The target is 5388_t:CDS:1 from Ambispora, possibly a single domain of that protein.

Target sequence: MSFRLPYLLPIVTLIHSPTCATSIKALNILKSAKTASLDAFDIDIIDCTQQEVTKDQLVTIAEYLGNDFKQVLKKSSEDINSTVVQEKNTQNRSHEKIGEEFMPKTVDQFVNLVKGNPWSLRPPILVDWNKGHAMAVRQPEKINDFLIDLGYMRK

Starting nanobody, numbered sequentially along the chain: QVQLVESGGGSVQAGGSLRLSCAASGSTSSIDAMGWFRQAPGKEREGVAALFPDVDYTYYADSVKGRFTVSLDNAKNTVYLQMNSLKPEDTALYYCAATTELEDFILDPESYSYWGQGTQVTVSA

The two are predicted to dock like this:
Amino acid sequence: MSFRLPYLLPIVTLIHSPTCATSIKALNILKSAKTASLDAFDIDIIDCTQQEVTKDQLVTIAEYLGNDFKQVLKKSSEDINSTVVQEKNTQNRSHEKIGEEFMPKTVDQFVNLVKGNPWSLRPPILVDWNKGHAMAVRQPEKINDFLIDLGYMRK
Amino acid sequence: QVQLVESGGGSVQAGGSLRLSCAASGSTSSIDAMGWFRQAPGKEREGVAALFPDVDYTYYADSVKGRFTVSLDNAKNTVYLQMNSLKPEDTALYYCAATTELEDFILDPESYSYWGQGTQVTVSA
């Protein structure tokens, strides 16, 4: 056995909610992909119900997503007379949404909105901080394509 | 279109057990989540236990953890709720629910599109 310095595996970060169906499915798919890749990457989990995503992380995520950064906000298509559009079940804050006219148009507005309203961030979000890619996960099955594009899985 | 039919409700003494069944029919392959909800008189409907048919994941309300078990028989398109160590506080009308697109909390009744008619569970002190 040759002794080598520990090498750092690339890390894929999942901004995750343990009570969000899409996020739970995303985590399961990501874990399966790690196994299928023979542990080619490590998974970092940020539980956005317990931890705030930092300002620097939000800026970076928005820059990676480009024009798609609005996809990581809980958006409503309903009337715009309020910053917050709540569903009837107000005890579950996952139903709170951002009114259309308050949707940010710039990264600075996005960061300020999420820092002031942490509930407004829509998990799950996949991020590779090193290769500079992010994905607003809507269809968890597309995670494998993301990982293939990053070079962590074979086609 | 999904149809849900509950069965298995009844009366039982505190500490007893009941098993509820919910048979799903129709477009069942499109179901993303299934679960059990309950409503006591004068209270809002609340989530009890739910699962995703396509992954090995179950979720329970804190008030029933360790006492209730939700499970799925895919061959019969039937979800079960095994209720053990029943308490008078468990007395309610129990509903089976399903949805084809669950985006939010798995025990949020607002997220579910299809509902059964309910089956009564009564637990005597």

All structures and binding effects here are computed predictions, not measurements.

## Positions 54 and 104

What happens if the binder's Asp54, in CDR2, changes to Gly and its Asp104, in CDR3, to Lys? Neither has known contacts, because the starting design has no reliable placement on the target. The pair is predicted to be harmful. The candidate also lacks a placement, so contacts cannot explain why.

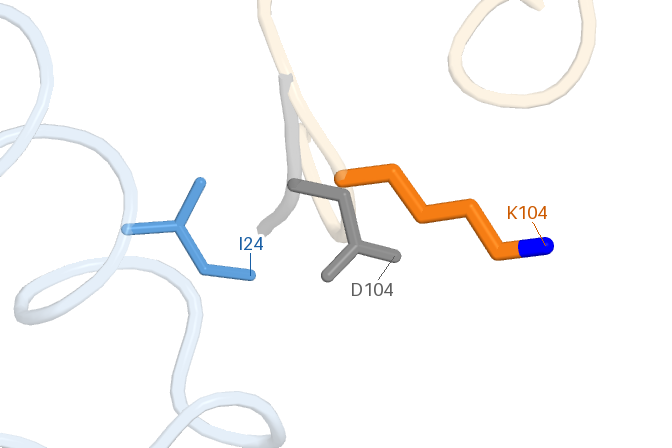
Asp104 to Lys is overlaid with target Ile24, with the old side chain gray, the new one orange and the target blue. Dashes in these pictures mark polar contacts in a single prediction; the text goes by what most predictions agree on, which may be fewer bonds.

## Positions 57 and 105

How does the starting design take Tyr57 to Trp in CDR2 with Phe105 to Asn in CDR3, both without established partners? Enlarging one ring and removing the other is predicted to be harmful. No trustworthy complex emerges to show which matters.

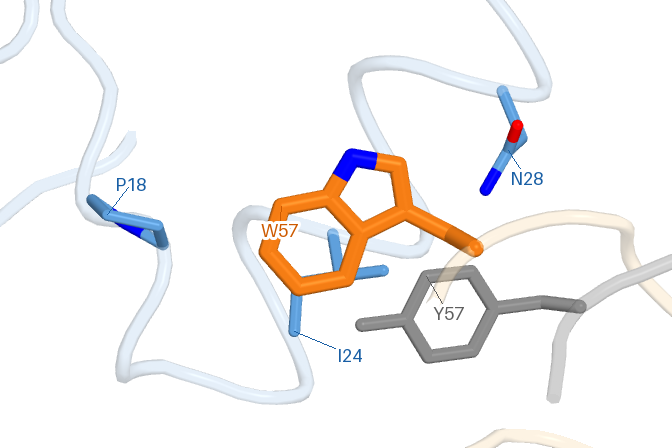
Tyr57 to Trp is shown with target Pro18, Ile24 and Asn28.

## Methionine at 57

What about Tyr57 to Met alone, with the tyrosine's contacts still unknown? This is predicted to be harmful. The placement remains uncertain, though the loss of the ring or its hydroxyl may be responsible.

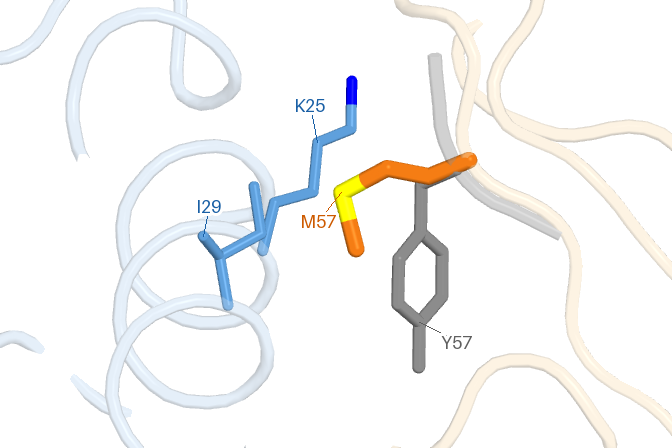
Tyr57 to Met is overlaid with target Lys25 and Ile29.

## Positions 57 and 104

Suppose Tyr57 changes to Asn and Asp104 to Ile, again without known contacts: what follows? This exchange of polar and hydrophobic character is predicted to be harmful, with no dependable structure to explain it.

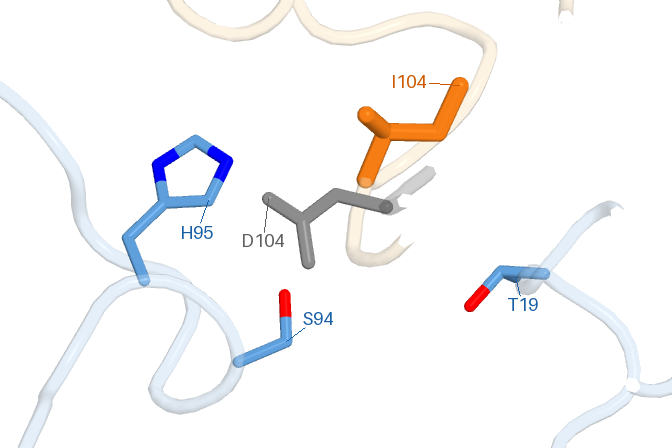
Asp104 to Ile is shown with target Thr19, Ser94 and His95.

## Positions 59 and 104

Does Asp104 to Ile fare differently beside Tyr59 to Leu, at another CDR2 position with no assigned partner? The combination is predicted to be harmful, and its docking is unresolved. The starting sequence remains the working design.

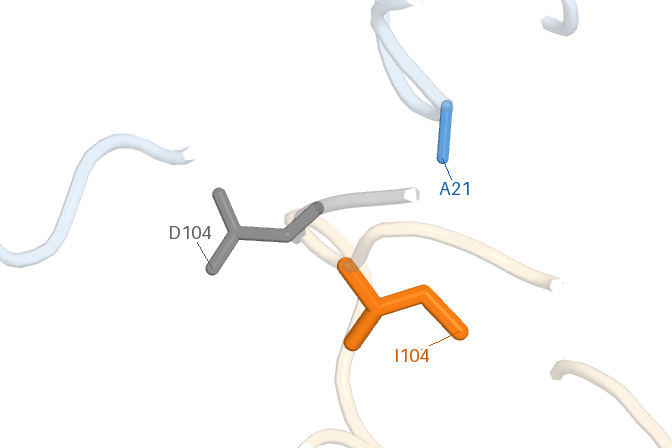
Asp104 to Ile is overlaid with target Ala21.

## Positions 32 and 54

What comes of Asp32 to Gln in CDR1 and Asp54 to Val, removing two negative charges whose surroundings are undefined? The pair is predicted to be very helpful and is carried into the working design.

A credible interface now appears. Gln32 hydrogen-bonds to the target's Lys25 and rests against it, while Val54 makes no lasting contact. Valine might act indirectly by shaping CDR2, but neither change can be credited separately.

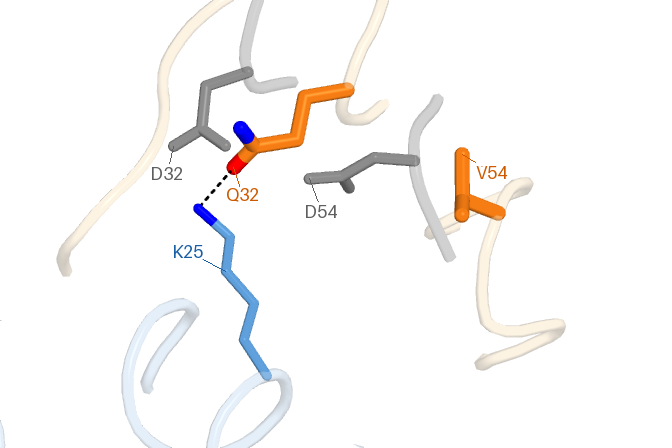
Asp32 to Gln and Asp54 to Val are shown with target Lys25.

## Positions 103 and 108

In CDR3, Glu103 hydrogen-bonds through its backbone to target Thr22, and Asp108 lies against target His95 and hydrogen-bonds to it. What do Glu103 to Pro and Asp108 to Ser do?

They are predicted to be very harmful, and the interface is no longer defined. Proline lacks a backbone NH and restricts the loop, while serine is shorter and uncharged, so either could disturb these bonds.

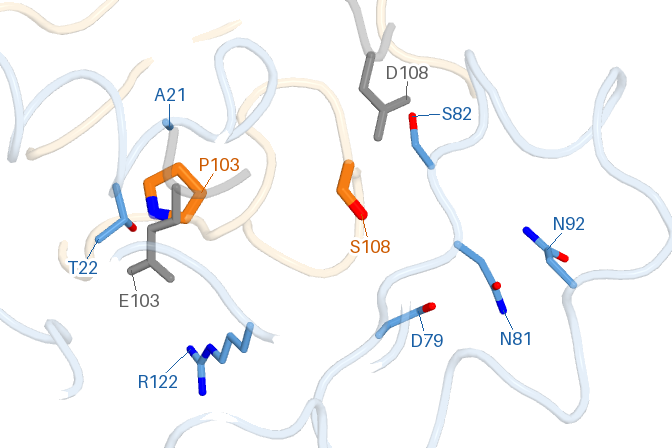
Glu103 to Pro and Asp108 to Ser are shown with target residues including Ala21, Thr22 and Arg122.

## Positions 57 and 106

Tyr57 hydrogen-bonds to the backbone of target Pro18 and leans on Ile24. The binder's Ile106 covers target Thr19, Ala21 and Ile24, pairing backbones with Thr19. How do Tyr57 to Leu and Ile106 to Lys fare?

Together they are predicted to be severely harmful, leaving no reliable placement. Leucine cannot supply tyrosine's hydrogen bond, and lysine's charge may suit that largely nonpolar patch poorly.

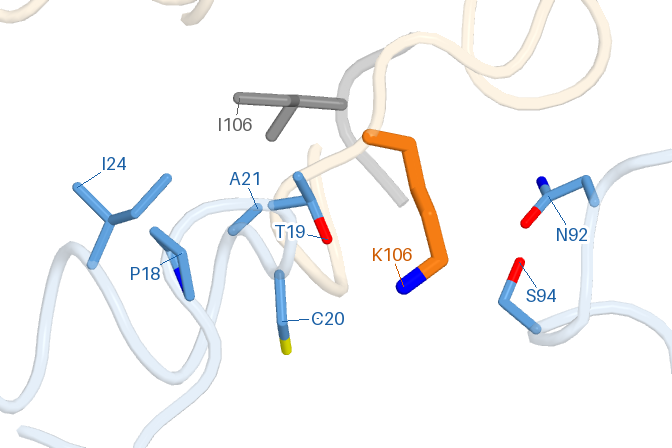
Ile106 to Lys is overlaid with target residues including Thr19, Ala21 and Ile24.

## Positions 52 and 55

In CDR2, Phe52 sits against target Ala21 and Ile24, and Val55 against Asn28. What is the effect of Phe52 to Leu with Val55 to His?

It is predicted to be very harmful, and the docking becomes uncertain. Leucine stays hydrophobic while histidine adds bulk and polarity, but this candidate cannot separate their effects.

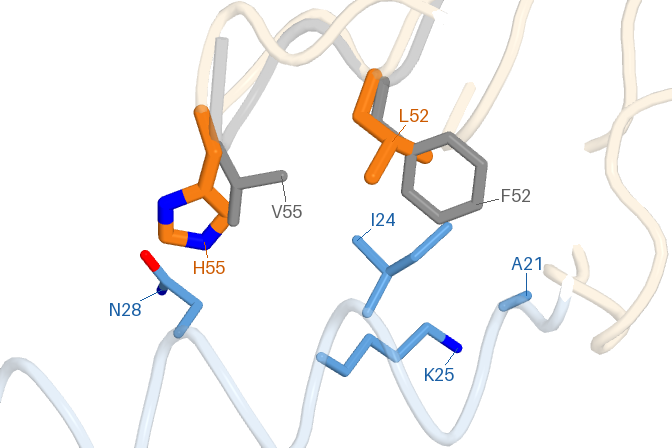
Phe52 to Leu and Val55 to His are overlaid with target Ala21, Ile24, Lys25 and Asn28.

## Positions 103 and 105

Glu103 holds target Thr22 through its backbone, and Phe105 touches Thr19 and Asn92. What if Glu103 changes to Ile and Phe105 to Asp?

This is predicted to be strongly harmful, with no convincing complex. Branched isoleucine might strain the loop, or aspartate might be too short to replace the ring's contacts.

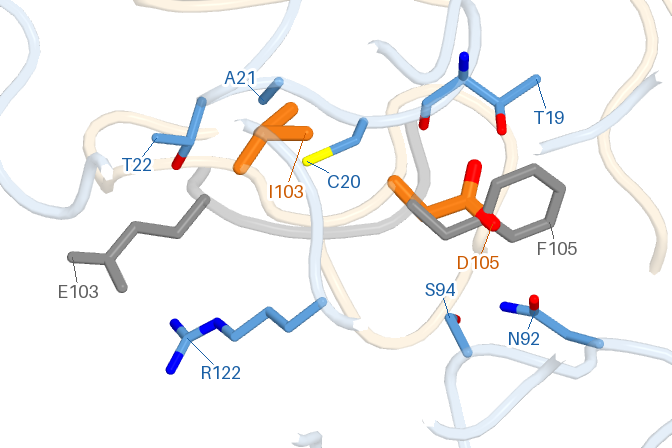
Glu103 to Ile and Phe105 to Asp are overlaid with target residues including Thr19, Thr22 and Asn92.

## Positions 105 and 108

What about Phe105 to Leu, at the contact with target Thr19 and Asn92, alongside Asp108 to Ser, at the bond to His95? Shortening both side chains is predicted to be very harmful. The placement is lost, perhaps because both contacts weaken.

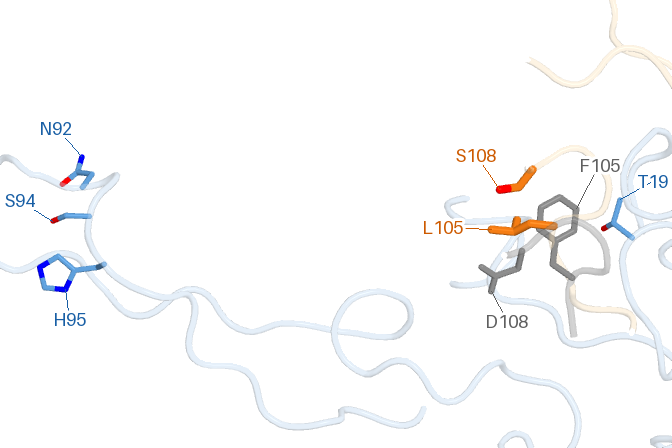
Phe105 to Leu and Asp108 to Ser are shown with target Thr19, Asn92, Ser94 and His95.

## Tryptophan at 52

What does Phe52 to Trp alone do where the ring meets target Ala21 and Ile24? It is predicted to be very harmful. No dependable interface remains, suggesting that the larger ring does not fit against this helix.

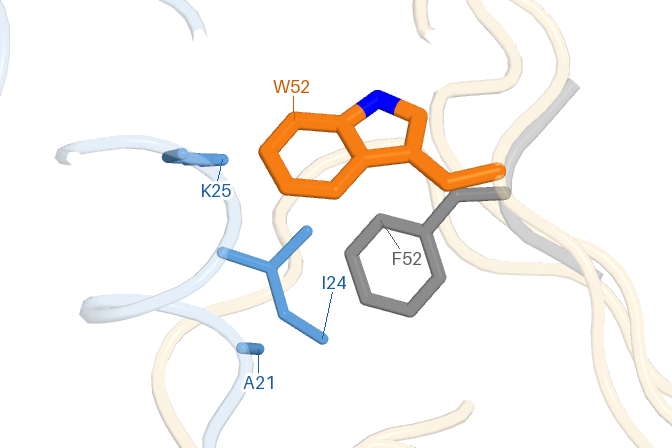
Phe52 to Trp is shown with target Ala21, Ile24 and Lys25.

## Leucine at 57

What happens with Tyr57 to Leu by itself, at the bond to target Pro18 and the contact with Ile24? Even alone, it is predicted to be severely harmful and leaves the docking unresolved.

Tyrosine's combination of ring and hydroxyl probably matters, consistent with the earlier Met, Asn and Trp candidates. This change could also account for the result with Lys106, whose own effect remains unknown.

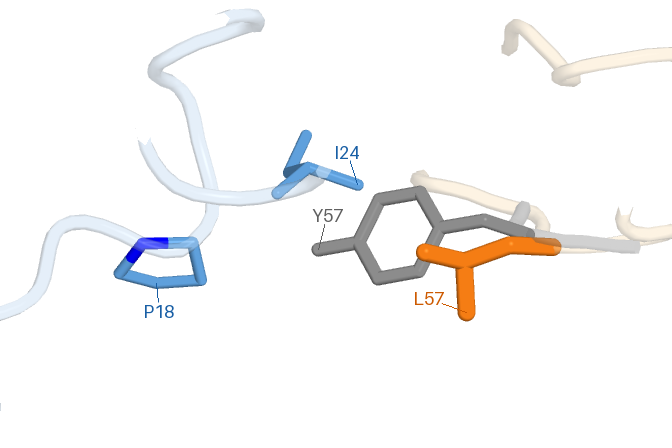
Tyr57 to Leu is overlaid with target Pro18 and Ile24.

## Positions 32 and 52

Gln32 hydrogen-bonds to target Lys25, and Phe52 contacts Ala21 and Ile24. What follows from Gln32 to Asp, the starting residue, with Phe52 to Leu?

The pair is predicted to be very helpful and joins the working design. Asp32 forms a salt bridge with Lys25, and Leu52 keeps both hydrophobic contacts. The binder's Glu103 and Asp104 also gain salt bridges to target Arg122.

Charge pairing and a better fit may both contribute. In hindsight, His55 looks the likelier problem in the earlier Leu52 candidate, although that one also differed at position 32.

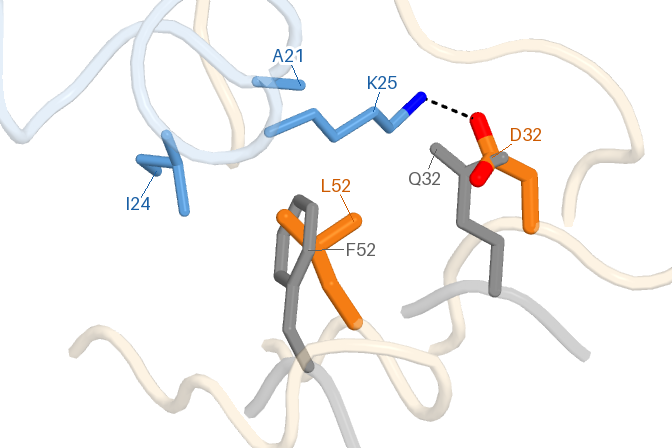
Gln32 to Asp and Phe52 to Leu are shown with target Ala21, Ile24 and Lys25.

## Positions 59 and 108

Tyr59 rests on target Thr19, and Asp108 still bonds to His95. How does the new working design take Tyr59 to Glu with Asp108 to Ser?

These are predicted to be very harmful, and the placement becomes unreliable. Losing the ring's contact could be responsible. Ser108 is also suspect, since every candidate carrying it fares poorly, but it never appears alone.

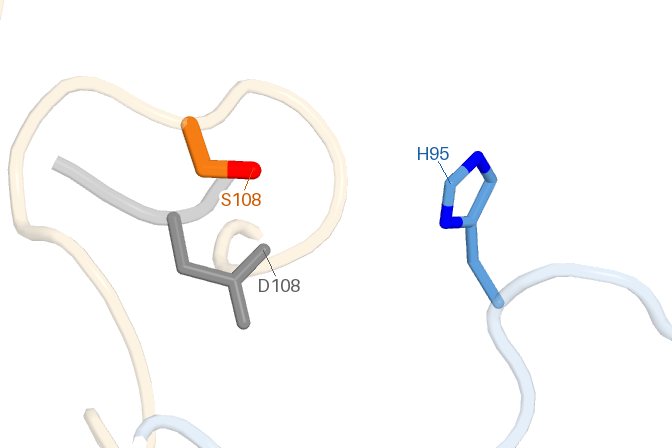
Asp108 to Ser is shown with target His95.

## Glutamate at 105

Phe105 now lies against target Thr19 and Ser94. What does Phe105 to Glu do? It is predicted to be helpful and is kept.

Glu105 still touches Thr19 and adds a hydrogen bond to it, although the Ser94 contact and the Glu103 salt bridge to Arg122 disappear. Glutamate may combine reach and polarity in a way that Asn, Asp and Leu do not, though each of those came with a second change.

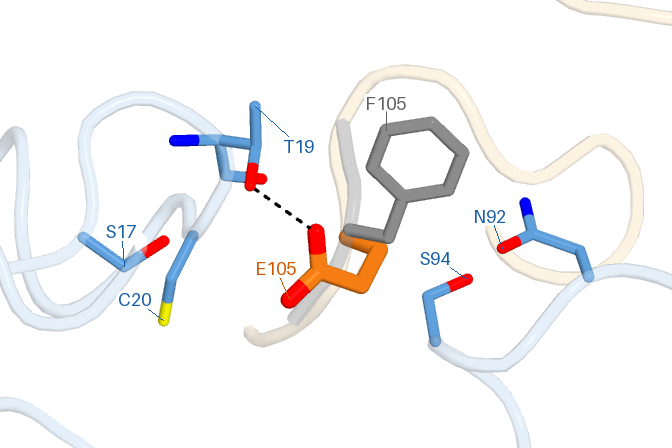
Phe105 to Glu is shown with target Ser17, Thr19, Cys20, Asn92 and Ser94.

## What the predictions favor

The best design carries Phe52 to Leu, Asp54 to Val and Phe105 to Glu. It is predicted to bind far better than the start, with a confidently modelled interface.

Final sequence: QVQLVESGGGSVQAGGSLRLSCAASGSTSSIDAMGWFRQAPGKEREGVAALLPVVDYTYYADSVKGRFTVSLDNAKNTVYLQMNSLKPEDTALYYCAATTELEDEILDPESYSYWGQGTQVTVSA

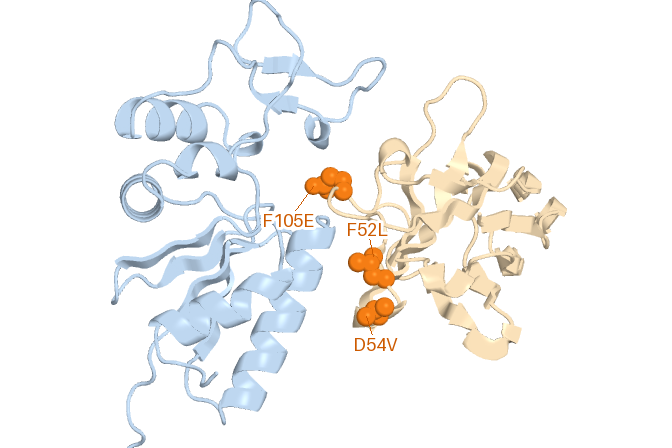
The final complex shows the target in pale blue, the binder in pale orange and the changed side chains as orange spheres.

The predictions favor a binder that grips the target's loop and helix from Pro18 to Asn28. Its CDR3 backbone supplies hydrogen bonds from Leu102 to Lys25, Glu103 to Thr22, Asp104 to Ala21 and Ile106 to Thr19. Moderately sized hydrophobic side chains at 52, 102 and 106 cover Ala21, with 52 and 106 also covering Ile24, while Val55 meets Asn28. Tyrosines suit 57, which bonds to Pro18's backbone, and 59, which rests on Pro18 and Thr19. Acidic side chains suit 32, 105 and 108, facing Lys25, Thr19 and His95 respectively.

The clearest things to avoid are tryptophan at 52 and replacing Tyr57. Paired changes also cast doubt on His55, Pro103 and Ser108. The binder's Glu110 sits near the target's Glu87, a possible repulsion that remains untested.